Engineer: How does a nanobody hold a surface that mixes exposed hydrocarbon, positive charges and backbone groups needing hydrogen-bond partners? That is the problem at this site on subunit IIB of the PTS cellobiose transporter from Aerococcus.

The target sequence is: MKKVLIVCAGGMSSSLVAKKATALFQTAGKAIEVNATSVYAGQKAIEDDQFDLYLVSPQTRMFFDQLAKFANRMHKPIAKIPPQAYVPLPRQTQMLADLIEVHLENR

The starting nanobody is: QVQLVETGGGLVQPGGSLRLSCTASGFPFWIYSMNWVRQAPGKGLEWLSGISYLSDEISYADSVKGRFTISRDNAKNTLYLQMNSLQPDDTAVYFCARPKRALNSLGLEGLAYWGQGTQVTVSS

A model of the two together, with the target as the first chain:
């Protein structure tokens, strides 16, 4: 099981984005789970080395450099999600899934 | 199958301008950084410019800085190079290129997929 964490501003739409991506992977028979959390909790999760891939939502891009320092120290990939992939609709969820898989394969 | 196809080359007089396009297919273009590289007759490869997938990181070789502008349109799977103030020593085959890994930095190292190239000739 690969674990992916989205660092986001919070709210219902971020949890739905993560849930839709997880459901897409489950339907495809892929062992990938996507969660979402706040910047503070996300930084602590990176420091504790809890996930295989970190993603930064469009709304929290200003925290990318700070979060990347911690992810790089733990030798874990971190990438930005463009706004076009951060919508819980089928095409946009597939875009997010593609981003996740490319970055997991590059490990 | 990864494909990159350059267009827009041709013959131009010194001081002129050209815009190159590179159309990508067979991979999720919007996830990868992209680069322009050229090869002058009898010379090695020269990296010119690179652009990150969000267009928030852009870099140029000193030889083209101020004259060339890289851009991309992810909706059209297309990379662009606007070339202004062209001189005879800009004569070369121009390639667009994609790194093997999505997280590679901009530059010549790690480029794995190349187009066939488009000829640019700057001559009176």
């Amino acid at each position: 099981m690969k674990k992916v964490l989205i660092v986001c501003a919070g709210g219902m739409s971020s949890s739905l984005v993560a849930k839709k991506a997880t459901a897409l992977f489950q339907t495809a028979g892929k062992a990938i789970e996507v969660n979402a959390t706040s910047v503070y909790a996300g930084q602590k999760a990176i420091e504790d080395d809890q996930f295989d891939l970190y993603l930064v939502s469009p709304q929290t891009r200003m925290f990318f450099d700070q979060l990347a320092k911690f992810a790089n120290r733990m030798h874990k990939p971190i990438a930005k999600i463009p706004p076009q992939a951060y919508v819980p609709l089928p095409r946009q969820t597939q875009m997010l899934a593609d981003l996740i898989e490319v970055h997991l394969e590059n490990r | 199958q990864v494909q990159l196809v350059e267009t827009g080359g041709g013959l131009v007089q010194p001081g002129g301008s050209l815009r190159l396009s590179c159309t990508a297919s067979g991979f999720p273009f919007w996830i990868y950084s992209m680069n322009w590289v050229r090869q002058a007759p009898g010379k090695g490869l020269e990296w010119l410019s690179g652009i990150s997938y969000l267009s928030d990181e852009i870099s140029y070789a000193d030889s083209v800085k101020g004259r060339f502008t890289i851009s991309r349109d992810n909706a059209k799977n297309t990379l662009y190079l606007q070339m202004n103030s062209l001189q005879p020593d800009d004569t070369a085959v121009y390639f667009c290129a994609r790194p093997k890994r999505a997280l590679n930095s901009l530059g010549l190292e790690g480029l794995a997929y190349w187009g066939q190239g488009t000829q640019v000739t700057v001559s009176s």

Analyst: Every structure and outcome here is computed, judged from a predicted interface with no laboratory measurement. Numbering runs sequentially along each chain, without an antibody scheme. Each variant is compared with the working design, the best one so far.

Engineer: In CDR2, binder D56 forms salt bridges with target R61 and K80. What does D56Y do?

Analyst: It is predicted to be deleterious, so the start remains the working design. No reliable pose emerges, but a neutral ring cannot replace the carboxylate's charge pairing, which probably explains the loss.

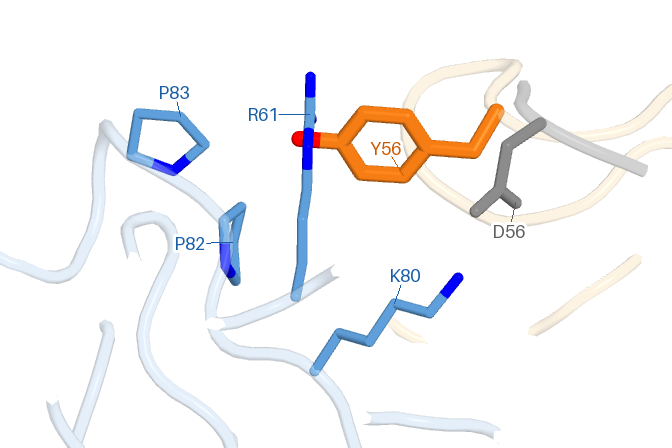
Binder edit D56Y is shown near target R61 and K80, with the old side chain gray, the new one orange and target residues blue. Only one of the repeated predictions is pictured each time, with dashes for its possible hydrogen bonds; only those that persist from model to model count as bonds in the text.

Engineer: W30 in CDR1 lies against target P82, M95 and L99, and R101 in CDR3 against target N106. What about W30H with R101N?

Analyst: Predicted affinity falls, and the binding geometry is uncertain. Histidine may cover that hydrophobic patch less well than tryptophan, though either edit could be responsible.

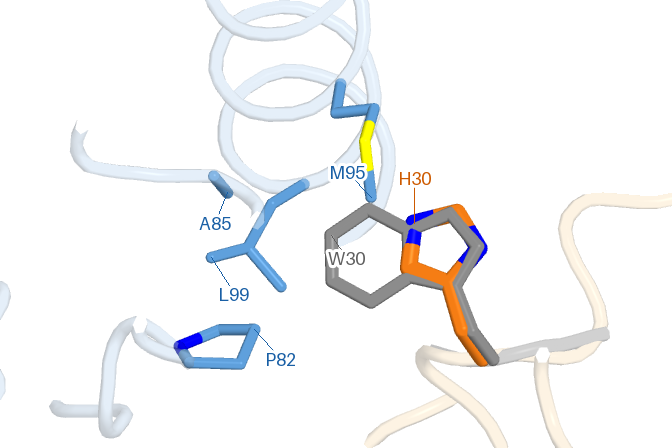
W30H is overlaid on the earlier pose beside target P82, M95 and L99.

Engineer: Binder L103, in CDR3, touches the target's H103. How does L103Y fare?

Analyst: It is predicted to be neutral and is not kept. Tyrosine still meets that histidine, and binder A102 now does too, so extra contact alone seems to buy little.

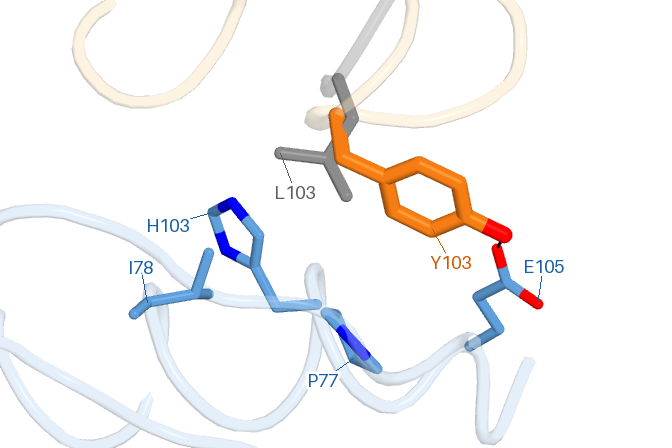
L103Y is shown with target P77, I78 and H103.

Engineer: Suppose the same leucine changes through L103Q, alongside S105G at a CDR3 serine with no consistent target contact?

Analyst: This variant scores above the start and becomes the working design. Q103 rests against target P77 and H103 and hydrogen-bonds to the histidine, which binder A102 also touches. G105 makes no lasting contact. The amide plausibly suits a polar neighbor, although this pair cannot separate its effect from the glycine's.

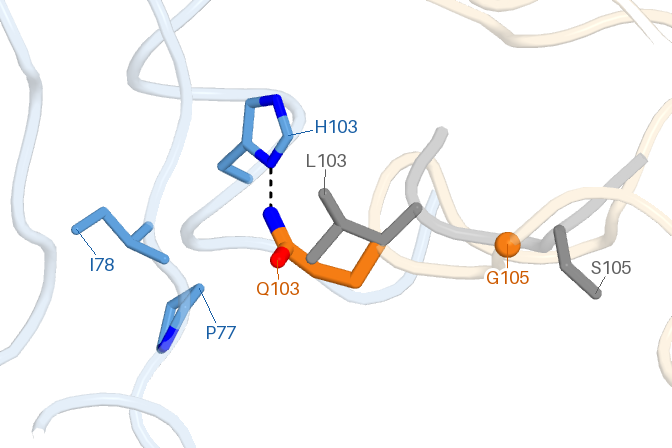
L103Q and S105G appear with target P77, I78 and H103.

Engineer: In CDR3, K100 only grazes target N106 and R107. What if K100R comes with Q103L, replacing the amide bonded to target H103?

Analyst: The pair is predicted to be harmful. R100 lies against target R107, while L103 keeps contact with P77 and H103 but cannot make the side-chain hydrogen bond. That loss is a possible cause.

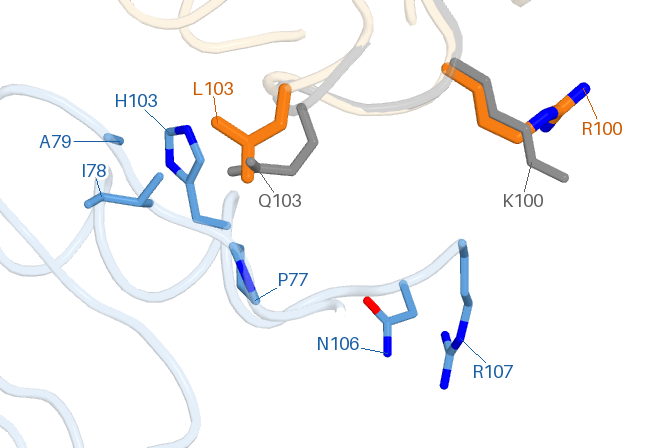
Q103L and K100R are drawn with target P77, H103, N106 and R107.

Engineer: How about D56E, R101Q and Q103L? The old residues meet target R61 and K80, N106, and P77 and H103, respectively.

Analyst: Predicted affinity falls sharply, with no dependable pose. A longer acid and two altered CDR3 contacts may disturb both loops at once, but their shares are unknown.

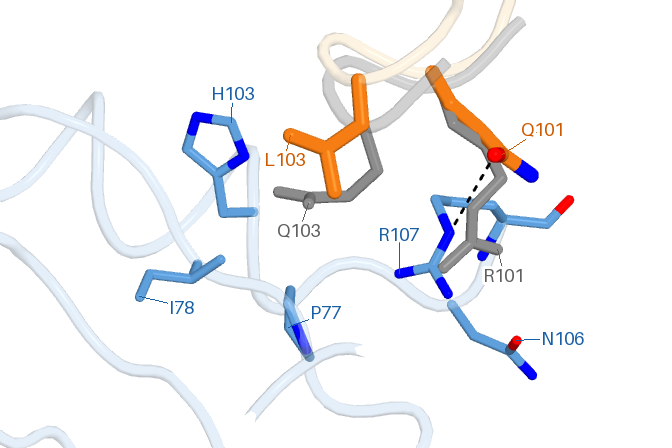
Q103L and R101Q are shown near target P77, H103 and N106.

Engineer: Y32 in CDR1 touches target V102, and L54 in CDR2 sits against target K80 and P82. What follows from Y32N with L54I?

Analyst: The variant scores far below the working design and cannot be placed reliably. Asparagine removes an aromatic surface, and isoleucine branches closer to the backbone than leucine. Either could spoil the fit.

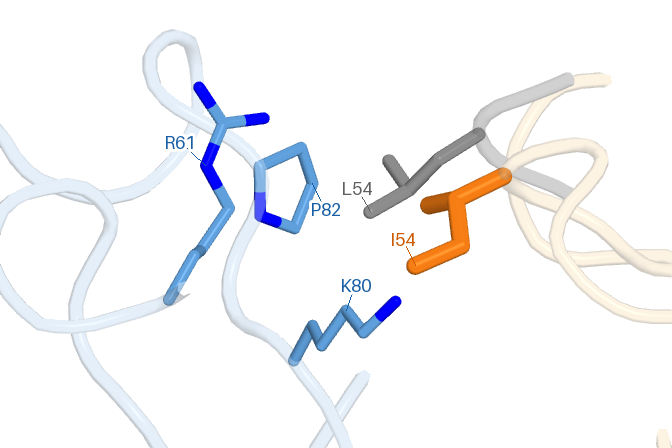
L54I appears beside target R61, K80 and P82.

Engineer: And Q103L alone, at the glutamine contacting target P77 and H103?

Analyst: It is predicted to be deleterious. Leucine touches both residues, but the hydrogen bond disappears, as does binder A102's contact with target H103. Because G105 stays, this isolates an advantage for glutamine over leucine in this setting, probably through its polar contact.

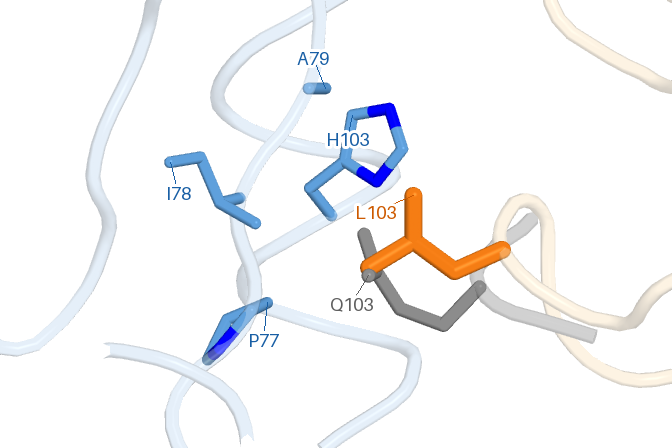
Q103L is drawn among target P77, I78, A79 and H103.

Engineer: What does Y32W do to the binder ring resting on target V102?

Analyst: Predicted affinity rises, and the edit joins the working design. W32 still meets V102, while binder Q103 gains a hydrogen bond to the target's I78 backbone and stops packing against H103, though it stays bonded to it. The larger ring may cover the valine better or shift how the loops sit.

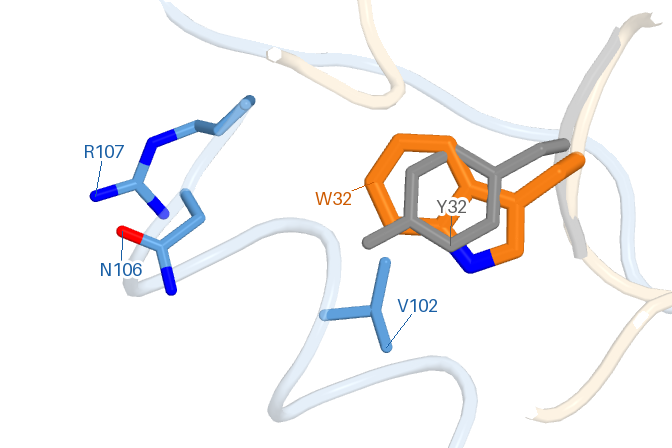
Y32W is shown with target V102, N106 and R107.

Engineer: Take D56E, R101K and A102S. Binder D56 pairs with target R61 and K80, R101 touches target N106, and A102 touches target H103.

Analyst: Together they are predicted to be harmful. Yet E56 keeps both salt bridges, K101 still meets N106, and S102 hydrogen-bonds to target H103 and N106. The contacts do not explain the decline.

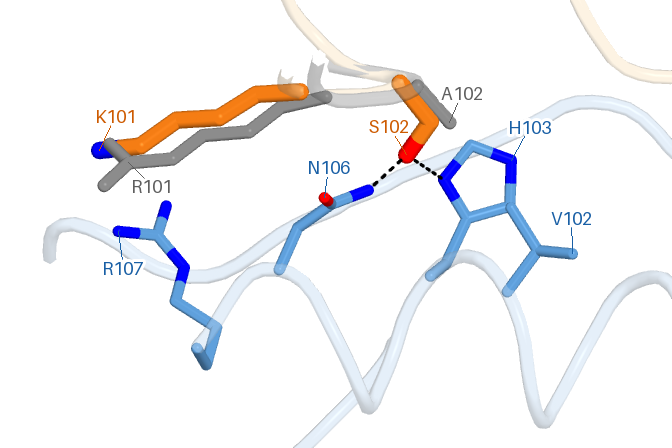
A102S and R101K appear near target V102, H103 and N106.

Engineer: Y53 in CDR2 hydrogen-bonds to the target's K80 backbone, while N104 in CDR3 has no regular target partner. What about Y53F with N104E?

Analyst: Predicted affinity falls steeply, leaving no trustworthy pose. Phenylalanine lacks the hydroxyl for that bond, a plausible cause, but the new charge in CDR3 could also matter.

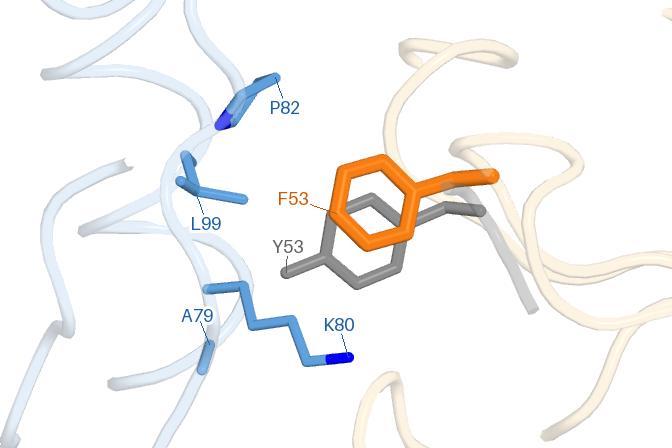
Y53F is drawn beside target A79, K80, P82 and L99.

Engineer: P28 in CDR1 just brushes target V102. How does P28M fare with D56W, at the acid paired with target R61 and K80?

Analyst: The pair is predicted to be strongly deleterious, and its placement is unresolved. Tryptophan removes the negative charge and adds bulk, echoing the tyrosine at that position. Losing proline may also loosen CDR1.

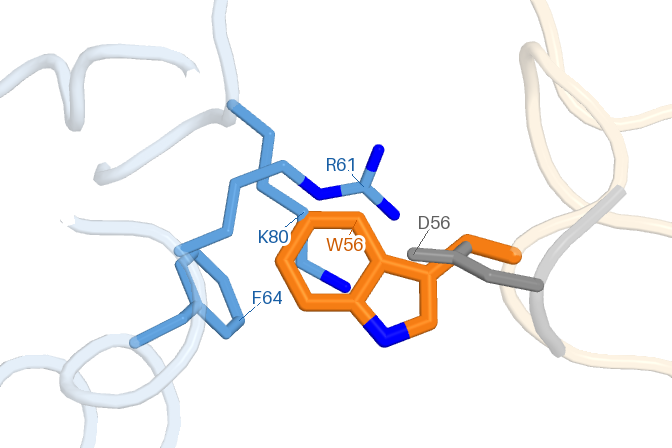
D56W is overlaid on the earlier pose near target R61, F64 and K80.

Engineer: I31 in CDR1 contacts target D98, L99 and V102. What if I31P accompanies Y53N and R101K, at the residues meeting the target's K80 backbone and N106?

Analyst: That scores below the working design. P31 keeps L99 and V102 but loses D98, N53 gives up the backbone bond and only skims L99, and K101 retains N106. Binder P28, A102 and Q103 gain contacts along the target helix, while the D56 bridge to target R61 and the Q103 bond to target I78 vanish. The new contacts apparently fail to repay the losses.

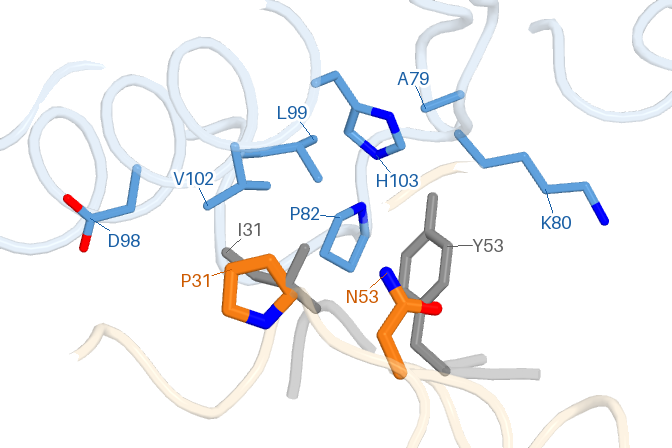
I31P and Y53N are shown with target K80, D98, L99 and V102.

Engineer: What about Y53S with A102N, changing the tyrosine bonded to target K80 and the alanine against target H103?

Analyst: They are predicted to be very harmful, with no clear binding arrangement. Serine has a hydroxyl but probably lacks tyrosine's reach, and asparagine may crowd the alanine's space. Neither edit is isolated.

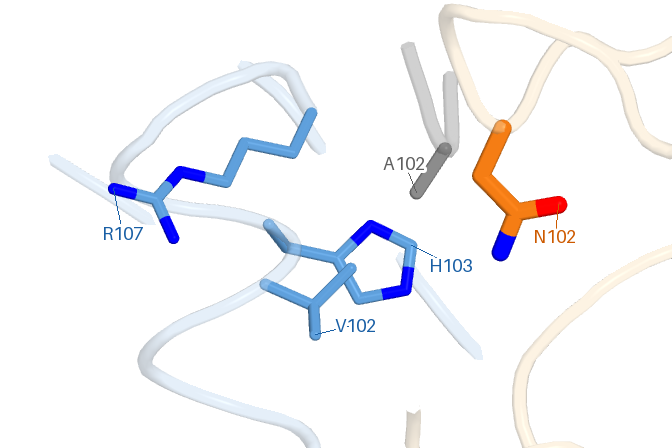
A102N appears with target V102, H103 and R107.

Engineer: Consider P28Y, L54A and A102F. The proline lightly meets target V102, the leucine covers target K80 and P82, and the alanine touches target H103.

Analyst: Predicted affinity falls a long way, and no pose is convincing. Trimming the leucine could leave a gap, while two added rings could obstruct a close approach.

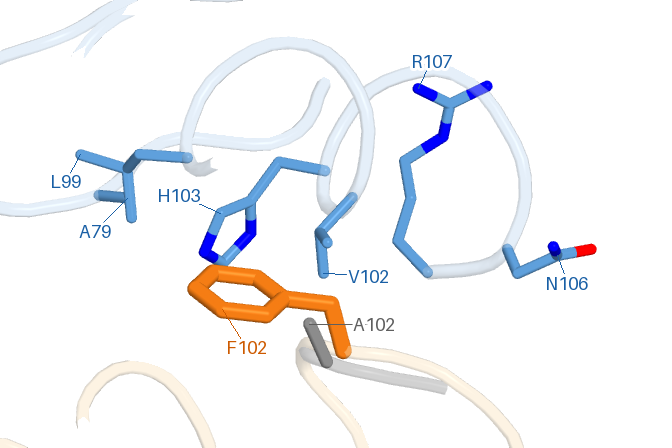
A102F is overlaid on the earlier pose among target L99, V102, H103 and N106.

Engineer: Binder W32 meets target V102, R101 meets target N106, and Q103 touches target P77 while bonding to I78 and H103. What do W32V, R101Y and Q103N do?

Analyst: The variant scores far below the working design, and its contacts cannot be assigned with confidence. Valine offers less surface, asparagine shortens the amide's reach, and tyrosine may fit poorly beside N106. Any of these could contribute.

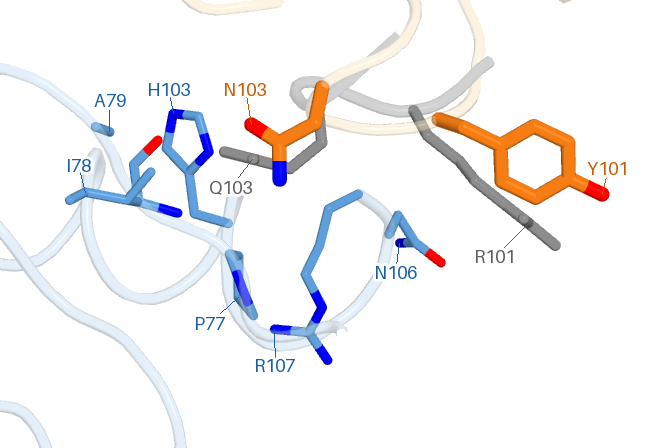
Q103N and R101Y are overlaid on the earlier pose with target P77, I78, H103 and N106.

Engineer: From those same residues and contacts, what about W32Y, R101H and Q103S?

Analyst: The combination is predicted to be beneficial and becomes the working design. Y32 now lies against target R107 and hydrogen-bonds to its backbone. H101 rests on target N106, bonding to both its side chain and backbone. Binder A102 leaves target H103 for a backbone-to-backbone bond with R107, and S103 only grazes H103 and N106. A grip on the target's C-terminal end seems to outweigh the lost glutamine bonds, though no single edit can take the credit.

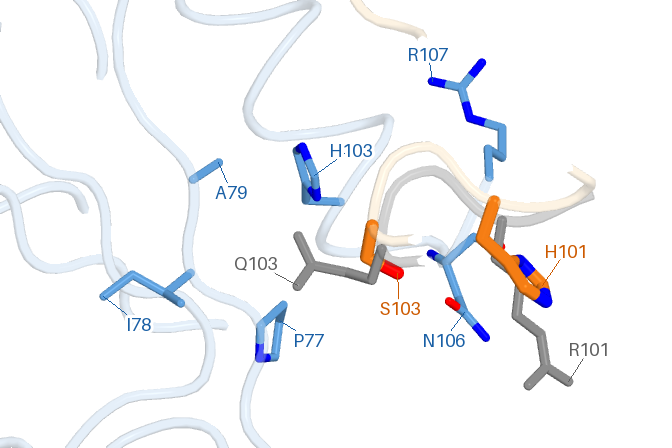
Q103S and R101H are drawn with target H103, N106 and R107.

Engineer: Which design comes out best overall?

Analyst: That one, with predicted affinity far above the start and a confidently modelled interface. It carries R101H, Q103S and S105G, and position 32 is back to its original tyrosine.

Its sequence is: QVQLVETGGGLVQPGGSLRLSCTASGFPFWIYSMNWVRQAPGKGLEWLSGISYLSDEISYADSVKGRFTISRDNAKNTLYLQMNSLQPDDTAVYFCARPKHASNGLGLEGLAYWGQGTQVTVSS

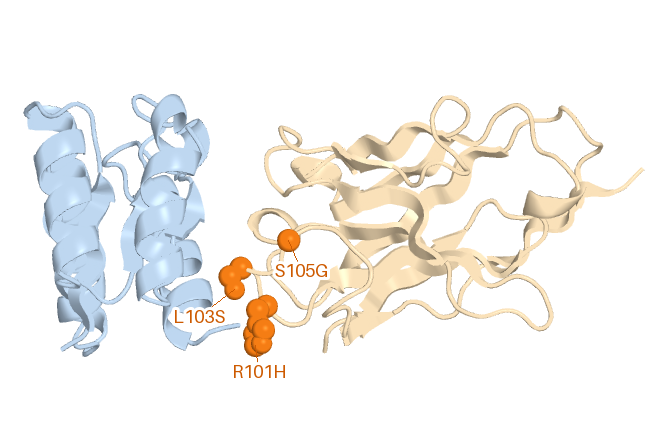
The whole final complex shows the target in pale blue and the binder in pale orange, with side chains that differ from the start as orange spheres.

Engineer: So what does this target want from a binder?

Analyst: The predictions favor hydrophobic cover from CDR1, with W30 on target P82 and M95 and I31 on target L99 and V102. In CDR2, they favor Y53 reaching the target's K80 backbone, L54 against K80 and P82, and a short acid at 56 pairing with K80. Of these binder positions, only 56 has a single-edit comparison, so the other preferences are less certain.

In CDR3 they favor well-placed hydrogen bonds, and the preferred residues depend on their neighbors. One arrangement uses binder Q103 at target I78 and H103, with tryptophan at 32. The higher-ranked one accommodates serine at 103 and uses binder Y32, H101 and the A102 backbone to hold target N106 and R107. Both keep an aromatic ring at 32 and a small residue at 102.

The predictions argue against an aromatic replacement for binder D56 and against trading Q103 for leucine. More tentatively, because those edits come in groups, they disfavor losing the hydroxyl or reach of Y53, removing the ring at 32, reshaping L54 and enlarging A102.